The target is ribosome-binding factor A from Myxococcia: MPAQRPERVSRQILQEVSTMVECDLADPRLEPVTFTGARMSPDLRVAWIYYSRMPAAGSDGQNSDAEIEECERALARAAGLLKREVGKRLRLRYVPDLRFRYDDSLERADRIAKLLEDDE

The starting binder is a helical miniprotein of 66 residues: NKRARREARKDFLRLLDLLVYLAAYEMLGRREKAEKIERDIEEVVERAPEFRGYVEYQIRRFRASQ

Backbone model:
């Protein structure tokens, strides 16, 4: 069985999606997209893929709403192709839907703080 | 070019991780560890100065949320 552990499957999907977006897709709106993590639903039907956007040159370091919307539309447009290619490359028996979510770093920071607190 | 973009993406991903840990150590009051992370961030920004504005914005955002 190619996918027995959700964490391993999500890591493999993240790696393949990152490679395909960087190397294979010719959509310039995806160029600033950087994938930061992925998680599987417990039933393995959905892979949540988290991303951030590199700021444009000459900006004040903030992404505009229009820039984020452009990334979201481009990712949504690519989602079907990416799902099919992931299933092919990883030889998955059941190929999860790919859903993309902008990475909320405040939420990540809270989780990391809790983990660090437990190590003491 | 592709090589320059790939290096920028690596630097950006590194900064994202460093920013999250900086915020986490500040939440826990771990001043010495937070100061180390700030030095690591500066080293990356020196190599990739295009990200300085982004880094400064995110740090202000985290501290305002405390």
């Amino acid at each position: 069985m190619p996918a027995q552990r959700p964490e391993r499957v999500s890591r493999q999907i993240l790696q393949e999606v990152s490679t395909m977006v960087e190397c294979d897709l010719a959509d310039p709106r995806l160029e600033p997209v950087t994938f930061t993590g992925a998680r599987m639903s417990p039933d393995l039907r959905v892979a949540w893929i988290y991303y951030s956007r590199m700021p444009a040159a000459g900006s004040d370091g903030q992404n505009s709403d229009a820039e984020i919307e452009e990334c979201e539309r481009a990712l949504a447009r690519a989602a079907g192709l990416l799902k099919r290619e992931v299933g092919k490359r990883l030889r998955l028996r059941y190929v999860p839907d790919l859903r993309f979510r902008y990475d909320d770093s405040l939420e990540r920071a809270d989780r990391i703080a809790k983990l660090l607190e437990d190590d003491e | 070019n592709k090589r320059a973009r790939r290096e920028a993406r690596k630097d950006f991903l590194r900064l994202l991780d460093l920013l999250v840990y900086l915020a986490a150590y500040e939440m826990l009051g771990r001043r010495e560890k937070a100061e180390k992370i700030e030095r690591d961030i500066e080293e990356v920004v020196e190599r990739a100065p295009e990200f300085r504005g982004y880094v400064e914005y995110q740090i202000r955002r985290f501290r305002a949320s405390q």

The binder's first helix runs from the target's acidic Glu22 and Glu31, across strand residues Thr34 and Ser52, to a helix bearing Ile112, Ala113 and Leu116. Its third helix meets target loops around Pro55, Gln62 and Leu106. Every structure and binding outcome described here comes from computation rather than experiment. Each variant is compared with the parent sequence, the best design up to that point.

## Variant 1: position 9

With arginine 9 changed to tyrosine, the binder is predicted to associate less readily than the parent sequence. In the first helix, Arg9 hydrogen-bonds to the backbone of target Glu31 and Val33 and rests against Thr34 and Met54. Tyrosine retains only the Glu31 and Met54 contacts, probably because its single hydroxyl cannot replace arginine's spread of hydrogen-bond donors. Arginine stays.

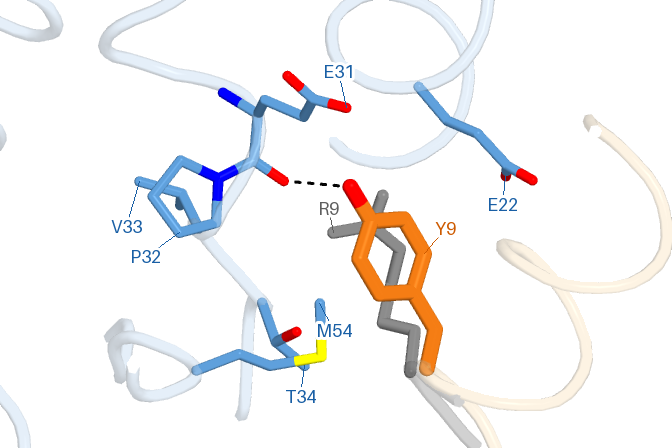
Arginine 9 to tyrosine near target Glu31, Val33, Thr34 and Met54, with the old side chain gray, the new one orange and target residues blue. Here and below, any dashes link polar atoms that lie close in one sampled model; the discussion ignores those that don't recur across predictions.

## Variant 2: positions 57 and 62

If the third helix is mutated from tyrosine 57 to arginine and phenylalanine 62 to serine, the binder is expected to bind about as strongly. Arg57 keeps contact with target Gln62 and adds a salt bridge to Asp60, while the small Ser62 leaves target Ser105 and only grazes Leu106. Binder Arg5 and Arg9 also lose some contact. Gains and losses may cancel, and neither mutation is kept.

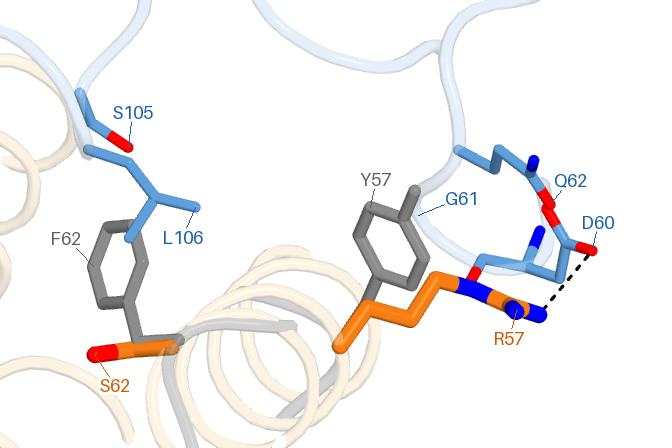
Tyrosine 57 to arginine and phenylalanine 62 to serine, with target Asp60, Gln62, Ser105 and Leu106.

## Variant 3: position 28

Following mutation of leucine 28 to isoleucine, the modelled complex shows essentially unchanged binding. Both isomers lie against target Ala113, Leu116 and Glu117, so this patch seems indifferent to where the side chain branches. Leucine remains.

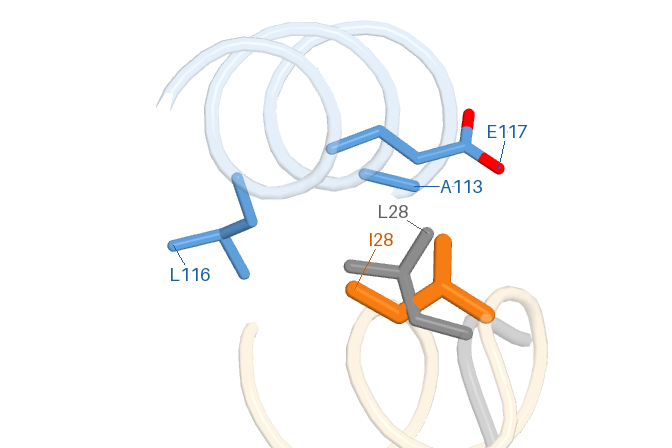
Leucine 28 to isoleucine beside target Ala113, Leu116 and Glu117.

## Variant 4: positions 54 and 62

Carrying tyrosine 54 to lysine and phenylalanine 62 to leucine, the binder forms a weaker predicted interaction than the parent sequence. Lys54 still reaches target Pro55 and Gly61, but offers no flat ring to lay against the proline. Leu62 holds target Leu106 and loses Ser105. Either mutation could be responsible, and both are dropped, despite a new hydrogen bond from binder Arg9 to target Thr34.

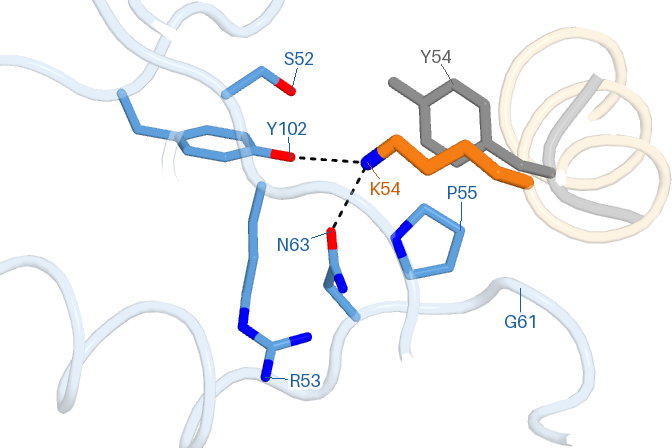
Tyrosine 54 to lysine near target Pro55 and Gly61.

## Variant 5: position 6

In silico, arginine 6 to asparagine should leave affinity about the same. The short, neutral amide gives up the salt bridge to target Glu22, while binder Arg9 gains contact with that glutamate. Exposed ion pairs compete with water, which may explain why this one seems dispensable. The parent sequence stands.

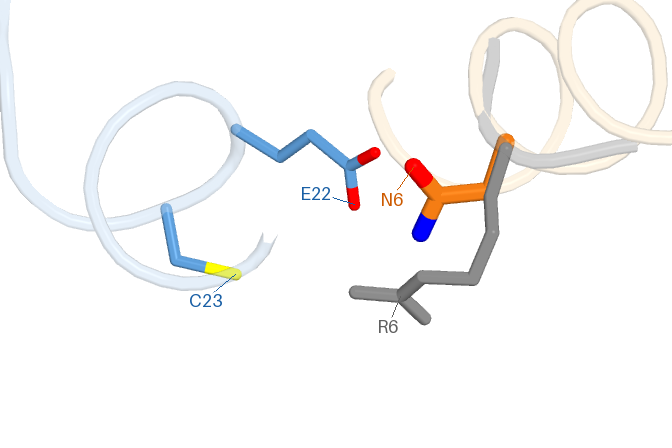
Arginine 6 to asparagine near target Glu22 and Cys23.

## Variant 6: positions 12 and 25

The variant combining phenylalanine 12 to tyrosine with tyrosine 25 to phenylalanine is predicted to associate about as readily as the parent sequence. Ring 12 stays against target Thr34 and the Ser52 to Pro55 stretch, adding hydrogen bonds to Ser52 and the Arg53 backbone. Ring 25 still meets target Leu116. The new bonds may merely repay the cost of taking a hydroxyl out of water, and binder Phe51 also loses target Pro55. Neither change is retained.

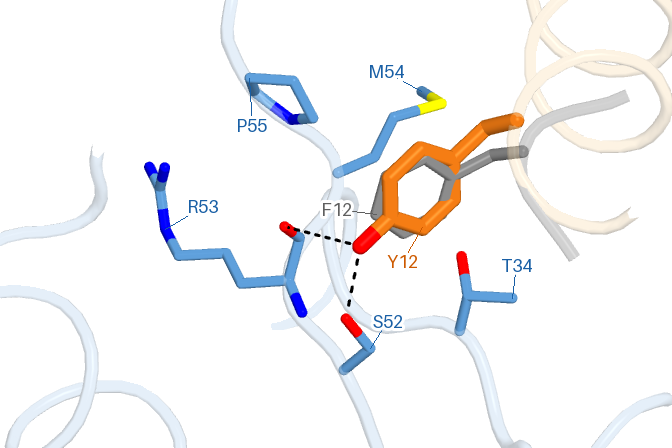
Phenylalanine 12 to tyrosine among target Thr34, Ser52, Arg53, Met54 and Pro55.

## Variant 7: positions 21 and 30

If tyrosine 21 is changed to phenylalanine and arginine 30 to tyrosine, the binder is expected to hold the target about as tightly. Position 21 loses its packing against target Ile112 and Leu116, and loop position 30 loses its salt bridge to Glu120. The contacts do not explain why these losses cost so little. Both original residues stay.

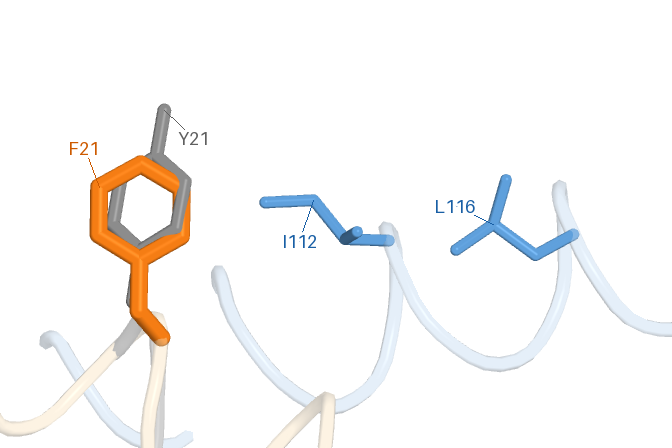
Tyrosine 21 to phenylalanine near target Ile112 and Leu116.

## Variant 8: positions 2, 5 and 28

Following lysine 2 to tyrosine, arginine 5 to glutamine and leucine 28 to phenylalanine, the complex shows impaired predicted binding. Tyr2 gains contact with target Glu22, and Gln5 touches Glu31 without the former salt bridge. Phe28 keeps target Leu116 and Glu117 but trades Ala113 for Glu120. Its ring may be too bulky to sit close to the helix, although no single cause is isolated. All three are discarded.

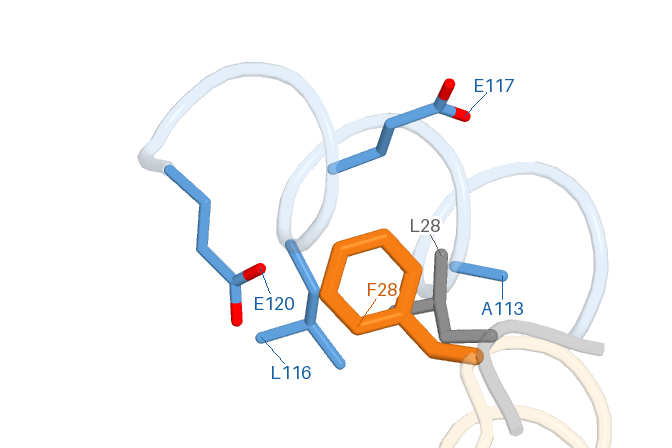
Leucine 28 to phenylalanine with target Ala113, Leu116, Glu117 and Glu120.

## Variant 9: positions 57 and 62

Carrying tyrosine 57 to glutamate and phenylalanine 62 to leucine, the binder forms a computed interaction that roughly matches the parent's. Glu57 still touches target Gln62 and Leu62 still touches Leu106, though binder Arg61 loses its hold on target Asp104 and Leu106. Leucine's tolerance here hints that Lys54 caused the decline in variant 4. The parent sequence is unchanged.

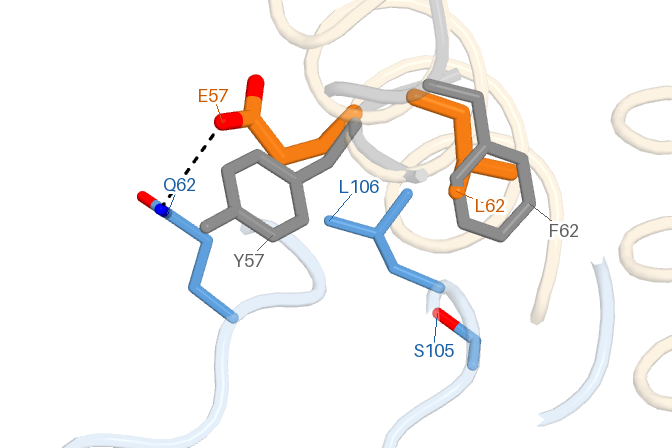
Tyrosine 57 to glutamate and phenylalanine 62 to leucine, with target Gln62, Ser105 and Leu106.

## Variant 10: positions 5 and 53

In silico, arginine 5 to methionine together with glycine 53 to lysine should raise affinity. Met5 keeps contact with target Glu31 without a salt bridge. Gly53 only skims the target loop, whereas Lys53 lies against its Asp60. A positive side chain suits that acidic neighbour, and replacing glycine may steady the third helix, but the mutations' shares cannot be separated. Both enter the parent sequence.

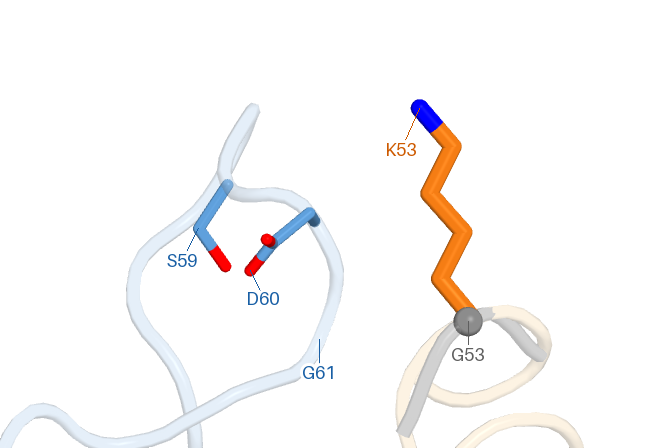
Glycine 53 to lysine beside target Ser59, Asp60 and Gly61.

## Variant 11: positions 9, 24 and 51

With arginine 9 to tyrosine, alanine 24 to leucine and phenylalanine 51 to methionine, the binder is predicted to associate far less readily. No reliable bound arrangement emerges, so the new contacts are unknown. Tyr9 was already unfavourable alone. Leucine might also crowd target Ile112 and Ala113, where alanine fits closely, and methionine removes a ring from target Met54 and Pro55. None is adopted.

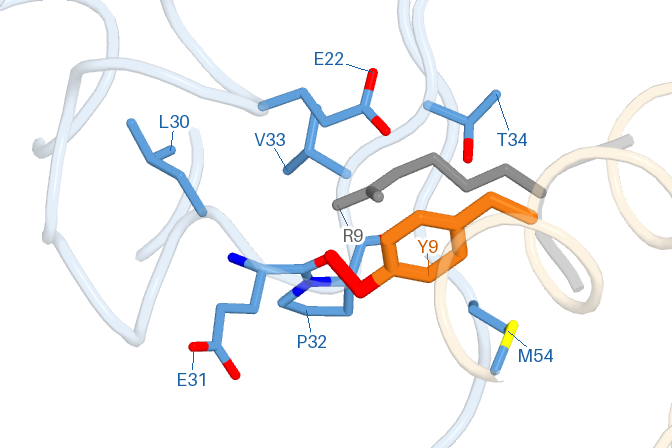
Arginine 9 to tyrosine, drawn with target Glu22, Glu31, Val33, Thr34 and Met54.

## Variant 12: position 17

If aspartate 17 is mutated to asparagine, the binder is expected to bind just about as strongly. The salt bridge to target Arg108 becomes a hydrogen bond, suggesting that the negative charge contributes little. Aspartate remains in the parent sequence.

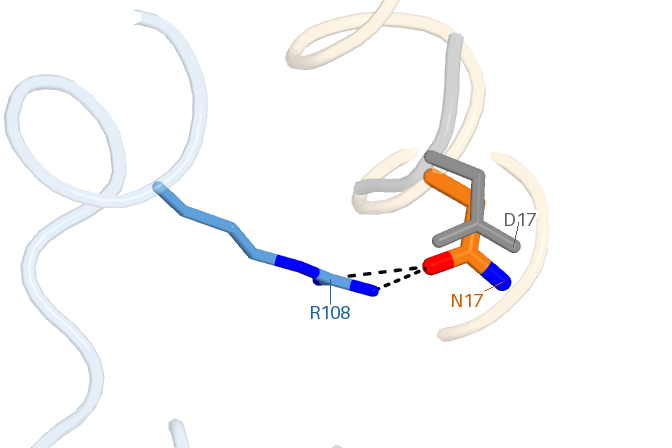
Aspartate 17 to asparagine beside target Arg108.

## Variant 13: position 20

Following valine 20 to alanine, the modelled complex shows improved binding. Valine touches target Ser105, Arg108, Ala109 and Ile112, but alanine reaches only Arg108, so added contact cannot explain the gain. The smaller residue may relieve crowding between the helices, and alanine favours helical structure more than valine does. Ala20 is carried forward.

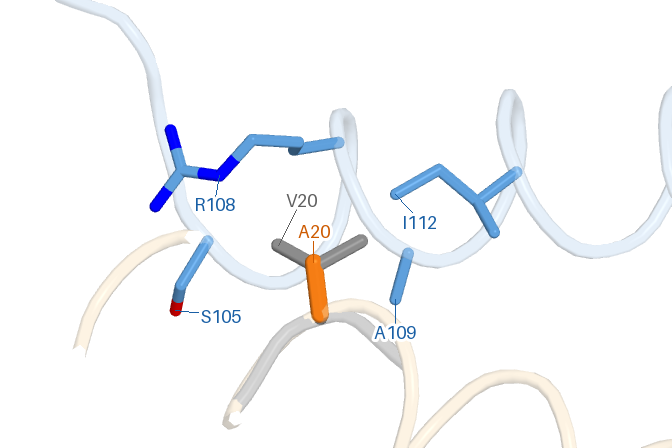
Valine 20 to alanine facing target Ser105, Arg108, Ala109 and Ile112.

## Variant 14: positions 2, 51 and 57

Carrying lysine 2 to tyrosine, phenylalanine 51 to arginine and tyrosine 57 to leucine, the binder forms a much weaker predicted interaction. Tyr2 makes no lasting contact, and Leu57 still meets target Gln62. Arg51 exchanges packing against target Met54 and Pro55 for a hydrogen bond to the Pro55 backbone. Placing a charge on this nonpolar patch is a plausible, though unisolated, cause. The variant is set aside.

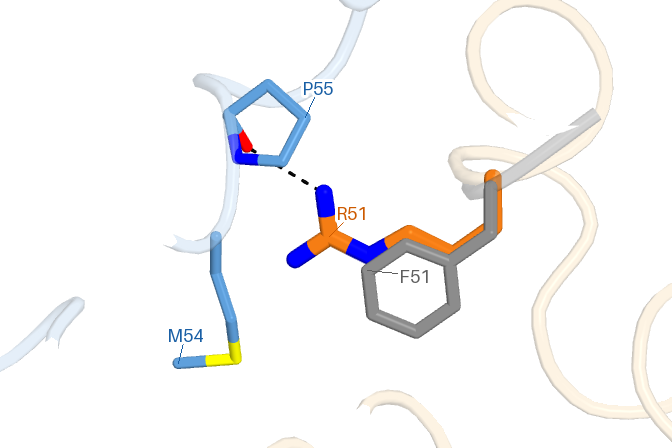
Phenylalanine 51 to arginine beside target Met54 and Pro55.

## Variant 15: positions 27, 30 and 61

In silico, combining methionine 27 to phenylalanine, arginine 30 to alanine and arginine 61 to serine should lower affinity. Phe27 only brushes target Ala109, and Ala30 loses the Glu120 salt bridge. Ser61 gives up arginine's salt bridge to target Asp104, hydrogen bond to Ser105 and contact with Leu106. Since variant 7 tolerated losing Arg30, position 61 seems a likelier cause, though Phe27 may contribute. None is kept.

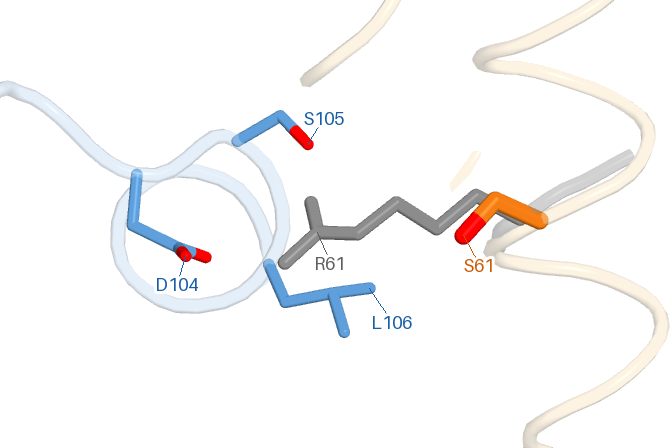
Arginine 61 to serine near target Asp104, Ser105 and Leu106.

## Variant 16: position 16

With leucine 16 changed to phenylalanine, the binder is predicted to associate about as readily as the parent sequence. Leucine touches target Ser52, and the larger ring also reaches Thr36, Asp103, Asp104, Ser105 and Arg108. However, binder Tyr21, Phe51 and Arg61 lose contact or bonding with target Leu116, Pro55 and Ser105, respectively, perhaps offsetting the gain. The variant is not adopted.

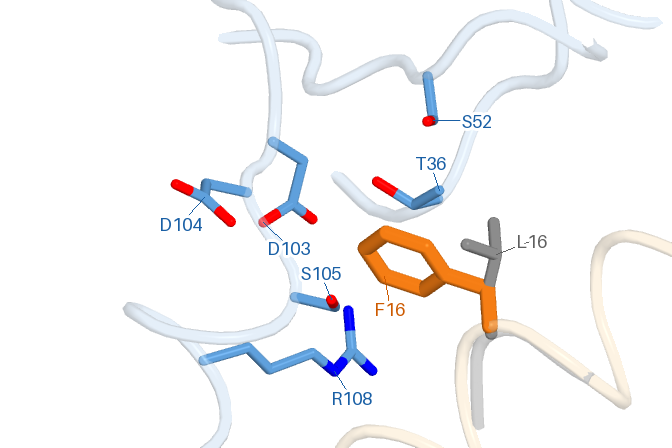
Leucine 16 to phenylalanine among target Thr36, Ser52, Asp103, Asp104, Ser105 and Arg108.

## Variant 17: position 8

If alanine 8 is mutated to lysine, the binder is expected to bind with similar strength. Lysine's longer chain turns a glancing contact with target Met54 into a fuller one, but this apparently adds little. Alanine stays.

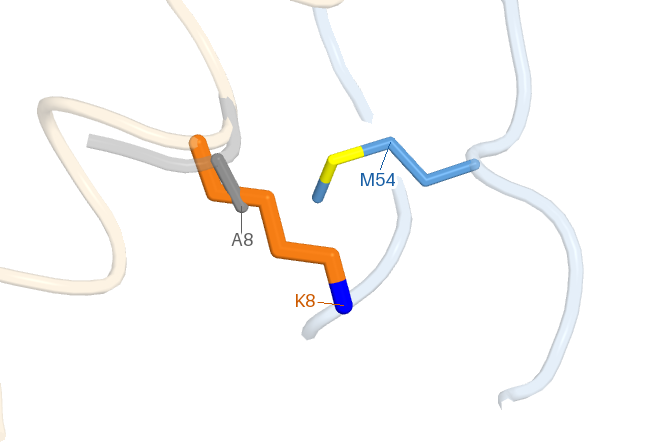
Alanine 8 to lysine beside target Met54.

## Variant 18: positions 16, 17 and 58

Following leucine 16 to phenylalanine, aspartate 17 to tryptophan and glutamine 58 to tryptophan, the complex shows greatly improved predicted binding. Phe16 extends from target Ser52 to Thr36, Asp103, Ser105 and Leu106. Asp17 has no persistent contact in this parent, whereas Trp17 covers target Thr36 and Ser105. Trp58 replaces a hydrogen bond to target Ser105 with packing against Leu106 and Glu107.

The added buried surface probably outweighs the losses, which include binder Arg61's salt bridge to target Asp104. Phe16 alone made little difference, so the gain appears to need one or both tryptophans, possibly acting with it. All three are kept.

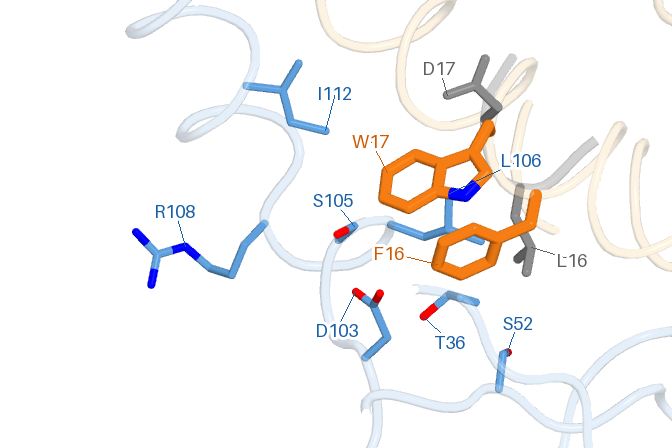
Leucine 16 to phenylalanine and aspartate 17 to tryptophan, with target Thr36, Ser52, Asp103, Ser105 and Leu106.

## The resulting design

Variant 18 is the best design overall, with a confidently modelled interface and far stronger predicted binding than the starting binder. It carries Met5, Phe16, Trp17, Ala20, Lys53 and Trp58.

Its sequence is: NKRAMREARKDFLRLFWLLAYLAAYEMLGRREKAEKIERDIEEVVERAPEFRKYVEYWIRRFRASQ

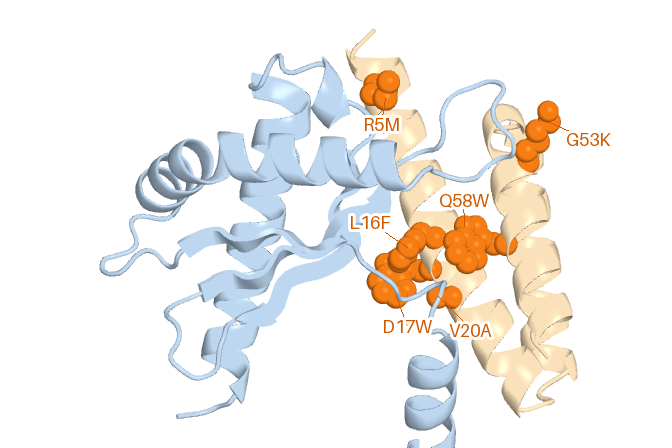
The final complex, with the target pale blue, the binder pale orange and side chains that differ from the start as orange spheres.

The predictions favour an aromatic centre, with binder Phe16, Trp17 and Trp58 together covering the target around Thr36, Ser105 and Leu106. Beside them, position 12 accepts phenylalanine or tyrosine against target Ser52 to Pro55, and Arg9 supplies hydrogen bonds to the backbone of target Glu31 and Val33. Facing the target's last helix, they favour alanine at binder position 20, with Ala24 and an aliphatic residue at 28 completing a close fit. Lysine at 53, near target Asp60, is favoured in combination with Met5.

The predictions argue against tyrosine at binder position 9. Less certainly, since these were changed only in combination, they discourage extra bulk at 24 and 28, replacing the rings at 51 and 54 with charged side chains, and shortening Arg61. Individual salt bridges at positions 5, 6, 17 and 30 appear dispensable, so this target seems to reward well-fitted packing and backbone hydrogen bonds more than ion pairs.